# Tuning a minibinder against the B5 domain of phenylalanine–tRNA ligase

The starting design was a 71-residue minibinder that laid two helices against a mostly helical patch of its target, the B5 domain of the phenylalanine–tRNA ligase beta subunit from Porphyromonas gingivalis. Every structure and binding outcome here came from computation, not measurement.

Target sequence: LKPHLISLSFEKVNSVIGRTIEPEMVRSILNSLEIRISKEEDGVMTLEVPRYRTDVTRDVDVIEEIMRIYGYNQVEL

Starting design: NRELLERAEREMVRLFIEMLRLERILKQLGDGGSRSEVRHYRRQLRRVKRAHARVKRRVRRLEERIAAEQQ

Backbone model:
């Protein structure tokens, strides 16, 4: 039972969210979600998403989960 | 199609952020909010959740179109 693989760049995380998030913060958030970074190359992460997360199949799905944790207490309009 | 996809992705996340904001408002209202206020924000949250689902489906369709064009 292999995890689902998703490619996600740090640049796209920042661009879609509309602010710059420190790479170490992004990595910490992904770890807390049980999403393993199997490879980082040229600012692009290869992510291993657990199979039980059937709702996380695209890079933007991961970005939403990052935003949920990152902005839970900082979400303003 | 690439530009359309990027715009849909931004809209999807924008709607998600609005869902988080509305959920926070409802949590802060708790038992102290009037029934009218709670009903108002629950209705808004439902509307935003529906819009988010629609845009998410549009993102999926655009991704499929781009993949088909690359064959």

On binder helix 1, Met12, Val13, Phe16 and Ile17 covered target Val16, Val60, Glu64, Met67 and Arg68. At one end, Glu9 paired with target Lys12 and Arg10 hydrogen-bonded to target Ser15. At the other, Arg21 and Lys27 reached target Leu77 and Tyr72. From helix 2, His52 hydrogen-bonded to target Glu64, while Lys56 and Glu63 formed salt bridges with target Asp61 and Arg58.

Residues belong to the binder unless marked as the target's. Each variant was built from, and compared with, the parent sequence, meaning the best design up to that point.

## p.Met12Lys/p.Phe16Trp/p.Arg21Tyr

With these replacements made, the parent sequence was predicted to be much the better binder. Met12 and Phe16 had covered target Val60, Glu64 and Arg68, and Arg21 had touched target Leu77. The variant could not be placed reliably. Added charge or bulk at the center may have been responsible.

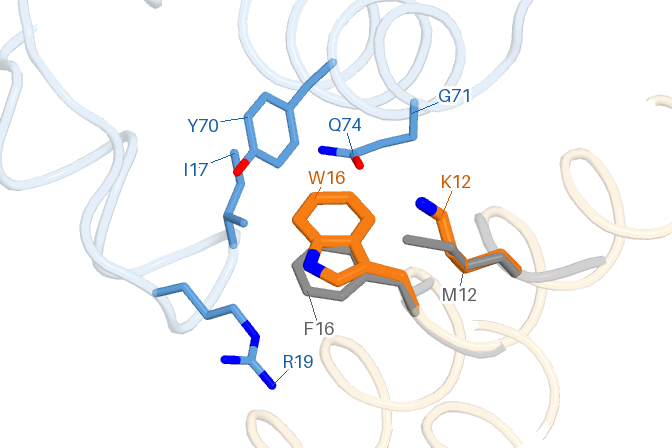
Close-up of p.Phe16Trp/p.Met12Lys with the old binder laid onto the new pose, showing old side chains in gray, new ones in orange, and target Ile17, Arg19, Tyr70, Gly71 and Gln74 in blue. Throughout, dashed lines are the polar contacts of just the one model drawn; only those that persist from model to model count as bonds in the text.

## p.Arg10His/p.Val13Tyr/p.Arg21Trp

Engineered into the parent sequence, this set roughly preserved predicted binding and was not kept. His10 lost the hydrogen bond to target Ser15, while Tyr13 reached beyond target Val16 to target Val60, Ile63, Glu64 and Met67. Trp21 still met target Leu77. The binder shifted, and gains and losses may have cancelled.

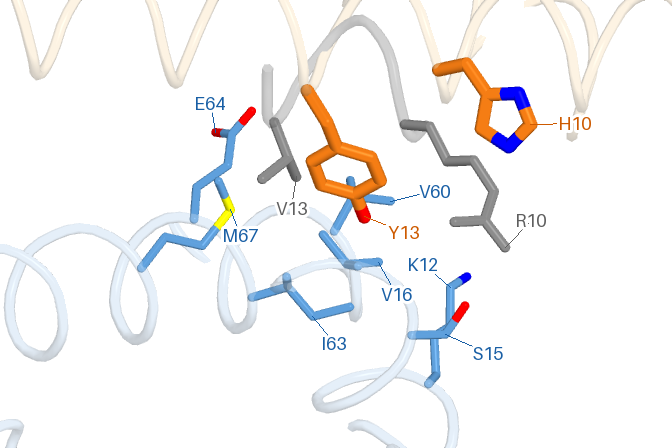
The p.Val13Tyr/p.Arg10His replacements beside target Ser15, Val16, Val60, Ile63 and Met67.

## p.Met12Tyr/p.Phe16Asp/p.Lys27Phe

As far as modelled binding went, this combination was highly detrimental. No trustworthy arrangement emerged. Aspartate at 16 would have put a negative charge where phenylalanine had rested on target Glu64, and Phe27 could not have kept lysine's hydrogen bond to target Tyr72. Either might have contributed.

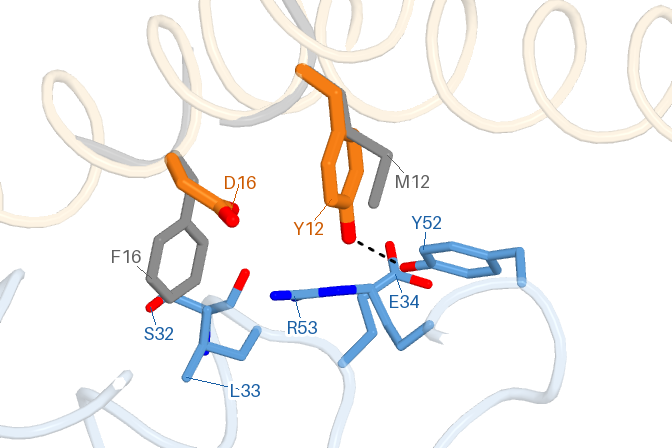
The p.Met12Tyr/p.Phe16Asp replacements, with the old binder laid onto the new pose, near target Ser32, Leu33, Glu34, Tyr52 and Arg53.

## p.Phe16Leu/p.Arg24Lys/p.Gln28Ala

With these replacements, the binder was expected to bind more avidly, and it became the parent sequence. Leu16 kept phenylalanine's contacts with target Glu64 and Arg68 and added target Met67, a natural partner for an aliphatic side chain. Arg24 had only grazed the target, whereas Lys24 hydrogen-bonded to the backbone of target Tyr72 and Val75 and lay against target Leu77, which Arg21 released. Ala28 made little contact. Positions 16 and 24 were both plausible sources of the gain.

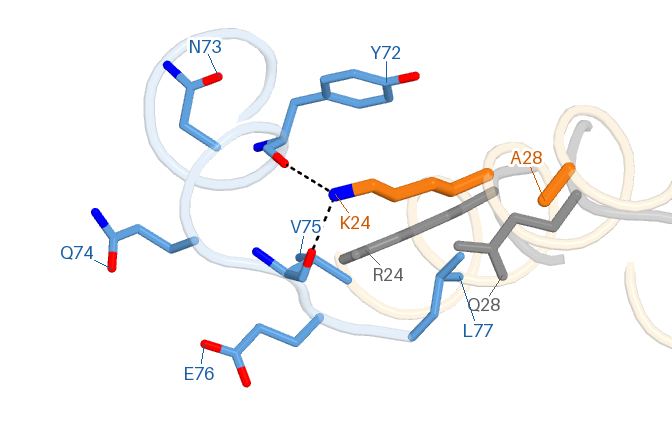
The p.Arg24Lys/p.Gln28Ala replacements along the target stretch from Tyr72 to Leu77.

## p.Lys24Trp/p.Ile25Val/p.Arg60Trp

This variant was a far weaker predicted hit than the parent sequence. It gave up the lysine that had bonded to the target backbone, shortened Ile25 beside target Leu77, and put a large ring where Arg60 had met target Arg58. Its placement was too uncertain to show which mattered.

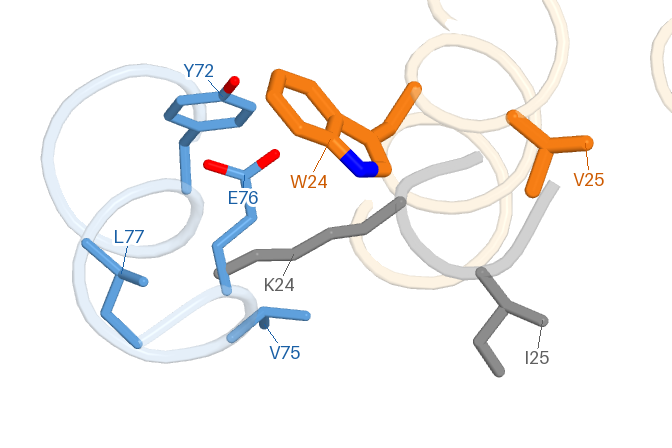
The p.Lys24Trp/p.Ile25Val replacements near target Tyr72, Val75, Glu76 and Leu77.

## p.Arg2Gln/p.Lys27Glu/p.Glu63Ala

Modelling suggested that these replacements enhanced recognition, and all were carried forward. Neither Gln2 nor Glu27 held a steady contact. Glu63 had paired with target Arg58 but also lay near the negative target Asp59. Ala63 simply rested against target Arg58, possibly relieving that repulsion. Elsewhere, Leu20 gained target Met67, and Lys56 lost its bridge to target Asp61.

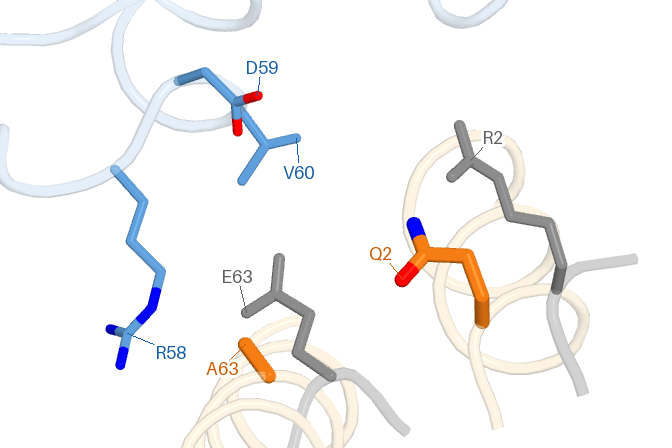
The p.Glu63Ala/p.Arg2Gln replacements, shown with target Arg58, Asp59 and Val60.

## p.Leu16Phe/p.Lys24Arg/p.Glu37Ala

Making these changes left the parent sequence by far the better predicted binder. Glu37 had made no lasting contact, so suspicion fell on the reversions, which removed Leu16 from target Met67 and Lys24 from the backbone of target Val75. No dependable pose was available to confirm this.

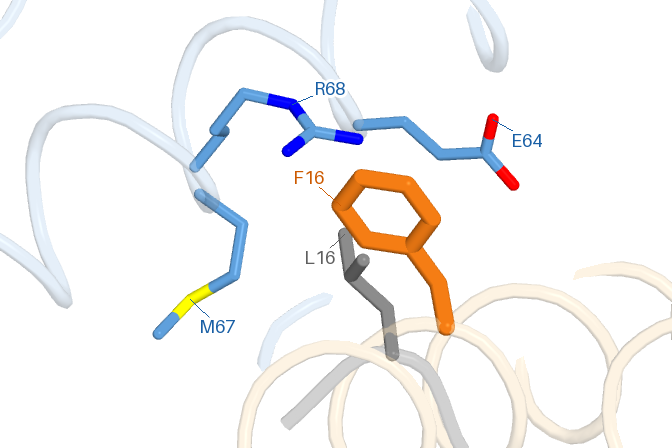
The p.Leu16Phe replacement beside target Glu64, Met67 and Arg68.

## p.Arg10Ile

Introduced alone, p.Arg10Ile left computed binding about the same and was not adopted. Arginine had leaned on target Val16, whereas isoleucine only brushed target Ser15 and Val16. Farther along, the helix picked up target Gly71, Val75 and Leu77. The arginine therefore seemed dispensable.

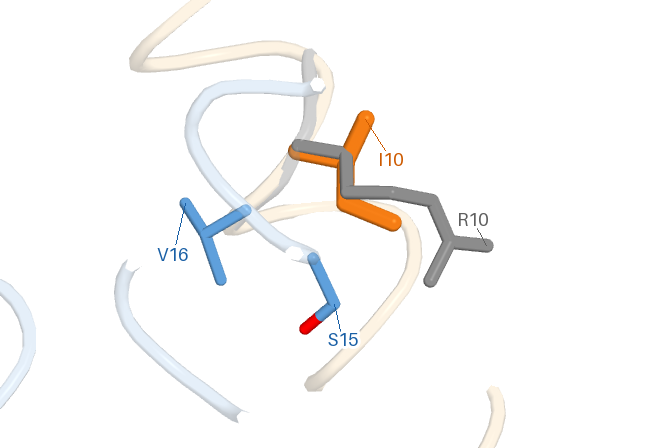
The p.Arg10Ile replacement beside target Ser15 and Val16.

## p.Leu16Phe/p.Lys24Phe/p.Ala63Asp

For predicted binding, this set was strongly detrimental. Phe16 lacked leucine's contact with target Met67, which Ile17 also lost. Phe24 still touched target Val75 but could not hydrogen-bond to its backbone. Asp63 formed a salt bridge with target Arg58, apparently too little to offset the losses on helix 1.

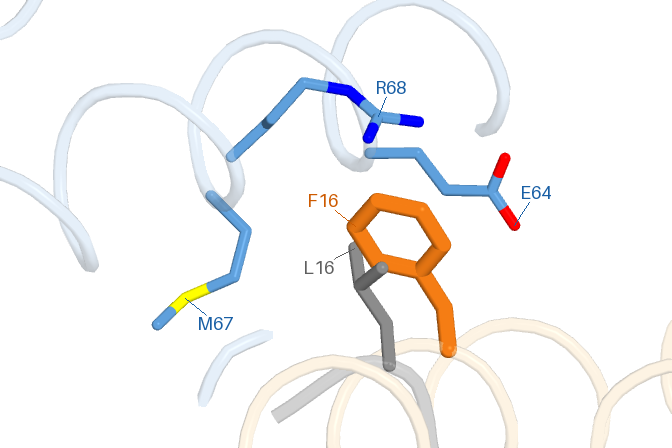
The p.Leu16Phe replacement among target Glu64, Met67 and Arg68.

## p.Leu20Val

With p.Leu20Val, the binder was expected to bind much less avidly. Leucine had reached target Met67, but the shorter valine met target Val75 instead. Arg21 and Glu27 gained contacts around target Tyr72, Val75 and Glu76. The likeliest cost in this parent sequence was the lost nonpolar contact with the methionine.

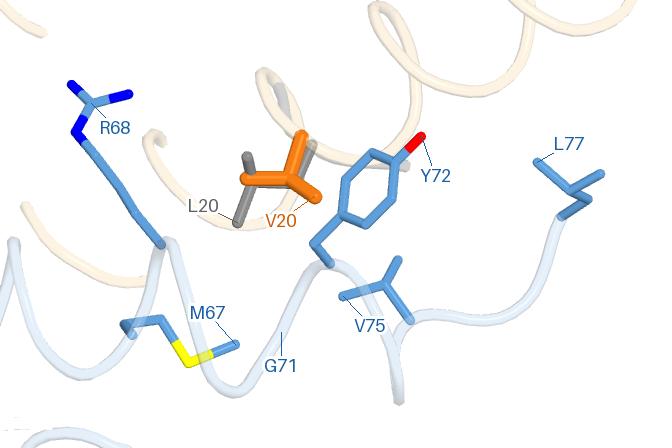
The p.Leu20Val replacement with target Met67, Gly71, Tyr72 and Val75.

## p.Arg10Leu/p.Met12Arg/p.Glu64Asp

The resulting binder was a much weaker computed hit than the parent sequence, and its position on the target was uncertain. Position 10 had already tolerated isoleucine, and binder Glu64 had scarcely reached target Arg58. That pointed tentatively to position 12, where a charged arginine replaced methionine against target Val60 and Glu64.

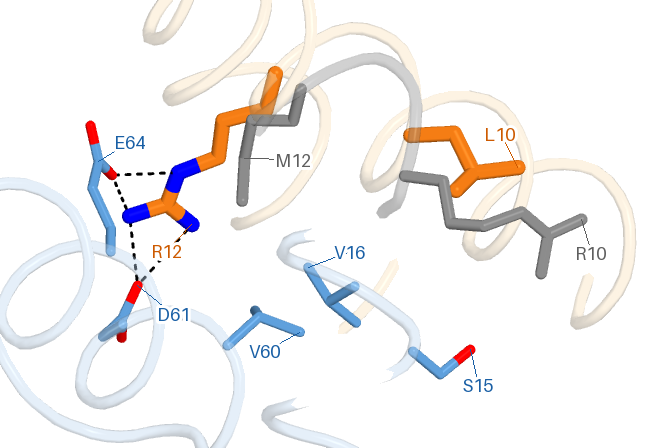
The p.Met12Arg/p.Arg10Leu replacements near target Ser15, Val16, Val60, Asp61 and Glu64.

## p.Ile17Gly/p.Ser36Ala/p.Gln44Glu

The model indicated that these replacements improved recognition, and the variant became the parent sequence. Ile17 had pressed on target Met67, which Gly17 hardly touched. Val13 now reached that methionine, Leu20 added target Gly71, and Arg10 regained target Ser15. Removing bulk may have let the helix settle better, despite glycine's usual cost to helices. Positions 36 and 44 had no steady target contact, though they could have helped indirectly.

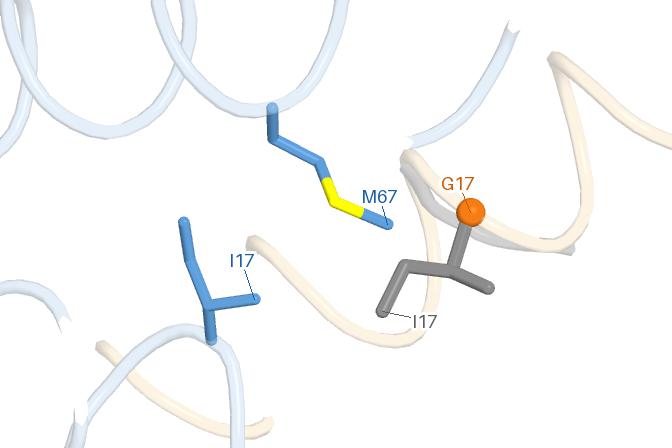
The binder's p.Ile17Gly replacement opposite target Ile17 and Met67.

## p.Leu20Val alongside Gly17

Once p.Leu20Val was made here, the parent sequence was outperformed in the prediction, and valine was kept. Leu20 had contacted target Met67 and Gly71, while Val20 sat against target Gly71 and Tyr72. The same replacement had been very costly earlier. Perhaps, with Val13 now covering target Met67, position 20 no longer needed leucine's reach.

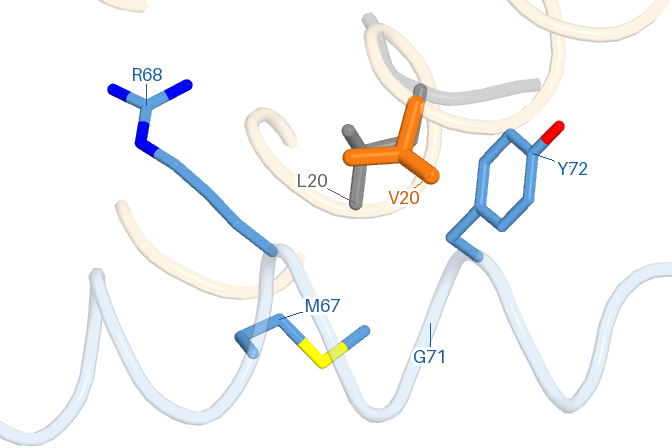
The p.Leu20Val replacement with target Met67, Arg68, Gly71 and Tyr72.

## p.Arg21Val

Built into the parent sequence, p.Arg21Val roughly preserved modelled binding, and arginine stayed. Both side chains lay against target Val75, and Ile25 gained target Leu77. The contact at 21 probably depended on hydrocarbon surface more than on charge.

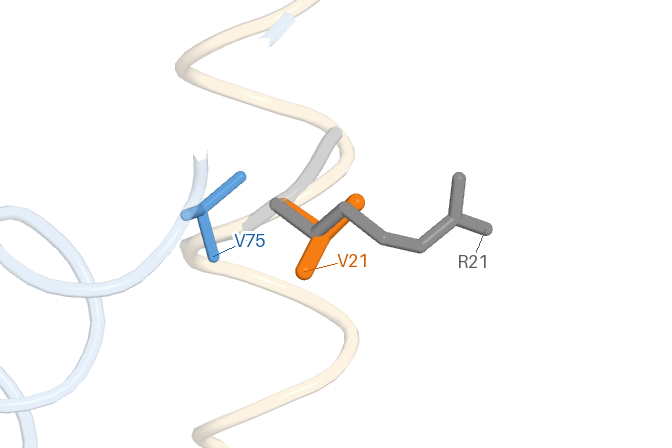
The p.Arg21Val replacement beside target Val75.

## p.His52Phe/p.Lys56His/p.Arg60Asp

In terms of computed binding, these replacements were severely detrimental. Phe52 touched target Glu64 without histidine's hydrogen bond, and His56 offered that glutamate a hydrogen bond in place of lysine's salt bridge. Asp60 turned a like-charge approach to target Arg58 into a salt bridge, but Met12 lost target Val60 and Glu64. Poorer polar support for the glutamate may have outweighed the new pairing.

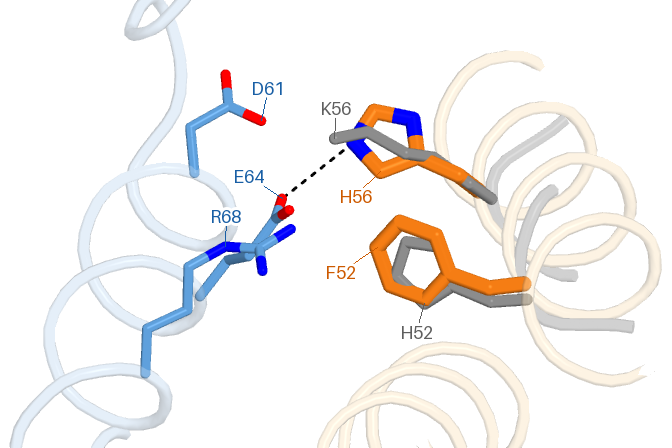
The p.Lys56His/p.His52Phe replacements near target Asp61, Glu64 and Arg68.

## p.Leu16Tyr/p.Lys56Glu/p.Arg60Tyr

Carrying this set, the binder was predicted to bind far less avidly. Tyr16 kept leucine's partners and hydrogen-bonded to target Arg68, and Tyr60 bonded to target Asp61. Glu56, however, replaced a salt bridge with a negative charge near target Asp61 and Glu64. That repulsion was a plausible cause, although helix 1 also lost contacts with target Val16 and Tyr72.

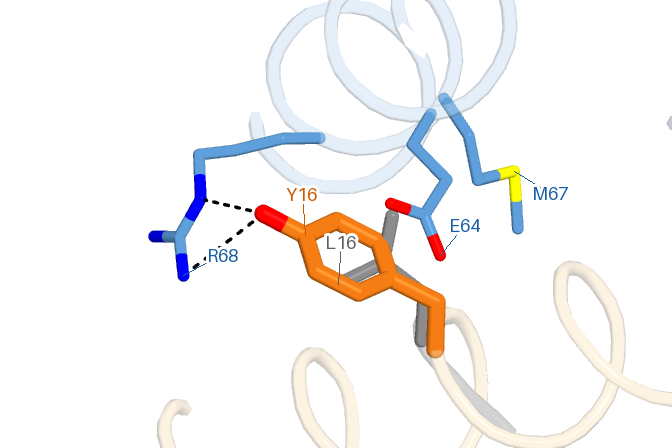
The p.Leu16Tyr replacement beside target Glu64, Met67 and Arg68.

## p.Arg10Phe/p.Leu16Lys/p.Arg21Thr

This binder was modelled as a far weaker hit than the parent sequence. Phe10 kept target Val16 but not target Ser15, and Thr21 kept target Val75. Lys16 retained target Glu64 and Met67 while losing target Arg68. A positive charge may have been poorly suited to this packed site beside an arginine.

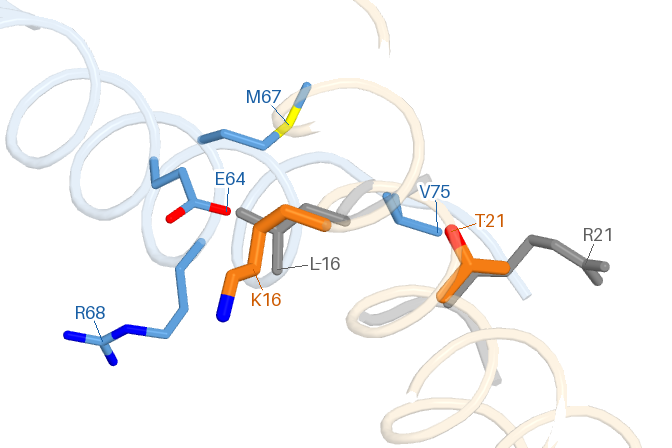
The p.Leu16Lys/p.Arg21Thr replacements with target Glu64, Met67, Arg68 and Val75.

## The final design

The best design overall was the variant that added p.Leu20Val alongside Gly17. It carried p.Arg2Gln/p.Phe16Leu/p.Ile17Gly/p.Leu20Val/p.Arg24Lys/p.Lys27Glu/p.Gln28Ala/p.Ser36Ala/p.Gln44Glu/p.Glu63Ala and was predicted to bind far better than the starting design, through a confidently modelled interface.

Final sequence: NQELLERAEREMVRLLGEMVRLEKILEALGDGGSRAEVRHYRRELRRVKRAHARVKRRVRRLAERIAAEQQ

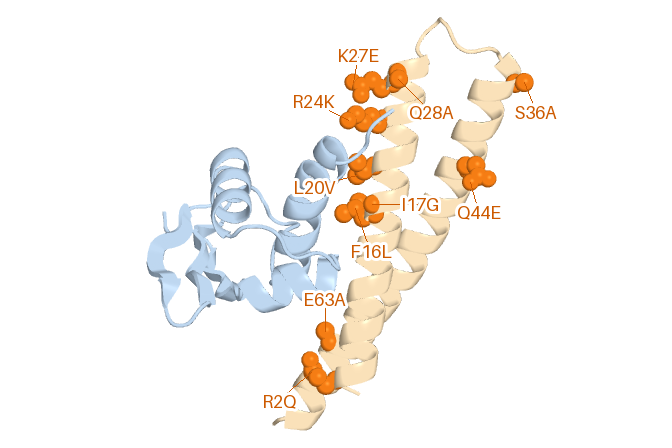
The whole final complex, with the target pale blue, the binder pale orange, and side chains that differ from the start as orange spheres.

## What this target wants from a binder

The predictions favored modest nonpolar side chains along the center of helix 1: Met12 on target Val60 and Glu64, Val13 on target Val16, Ile17 and Met67, and Leu16 across target Glu64, Met67 and Arg68. Valine at 20, against target Gly71 and Tyr72, was preferred only after the set containing Gly17 was in place.

Around that center they favored polar partners: Glu9 for target Lys12, Lys24 for the backbone of target Tyr72 and Val75, Glu27 for target Tyr72, and His52 and Lys56 for target Glu64. Positions 10 and 21 tolerated isoleucine and valine, respectively.

The predictions argued against charged or aromatic residues at 12 and 16, aromatics at 24, and an acid at 56, although these were all judged in combination with other replacements. New salt bridges to target Arg58 did not rescue variants that had disturbed the central packing or its polar surroundings.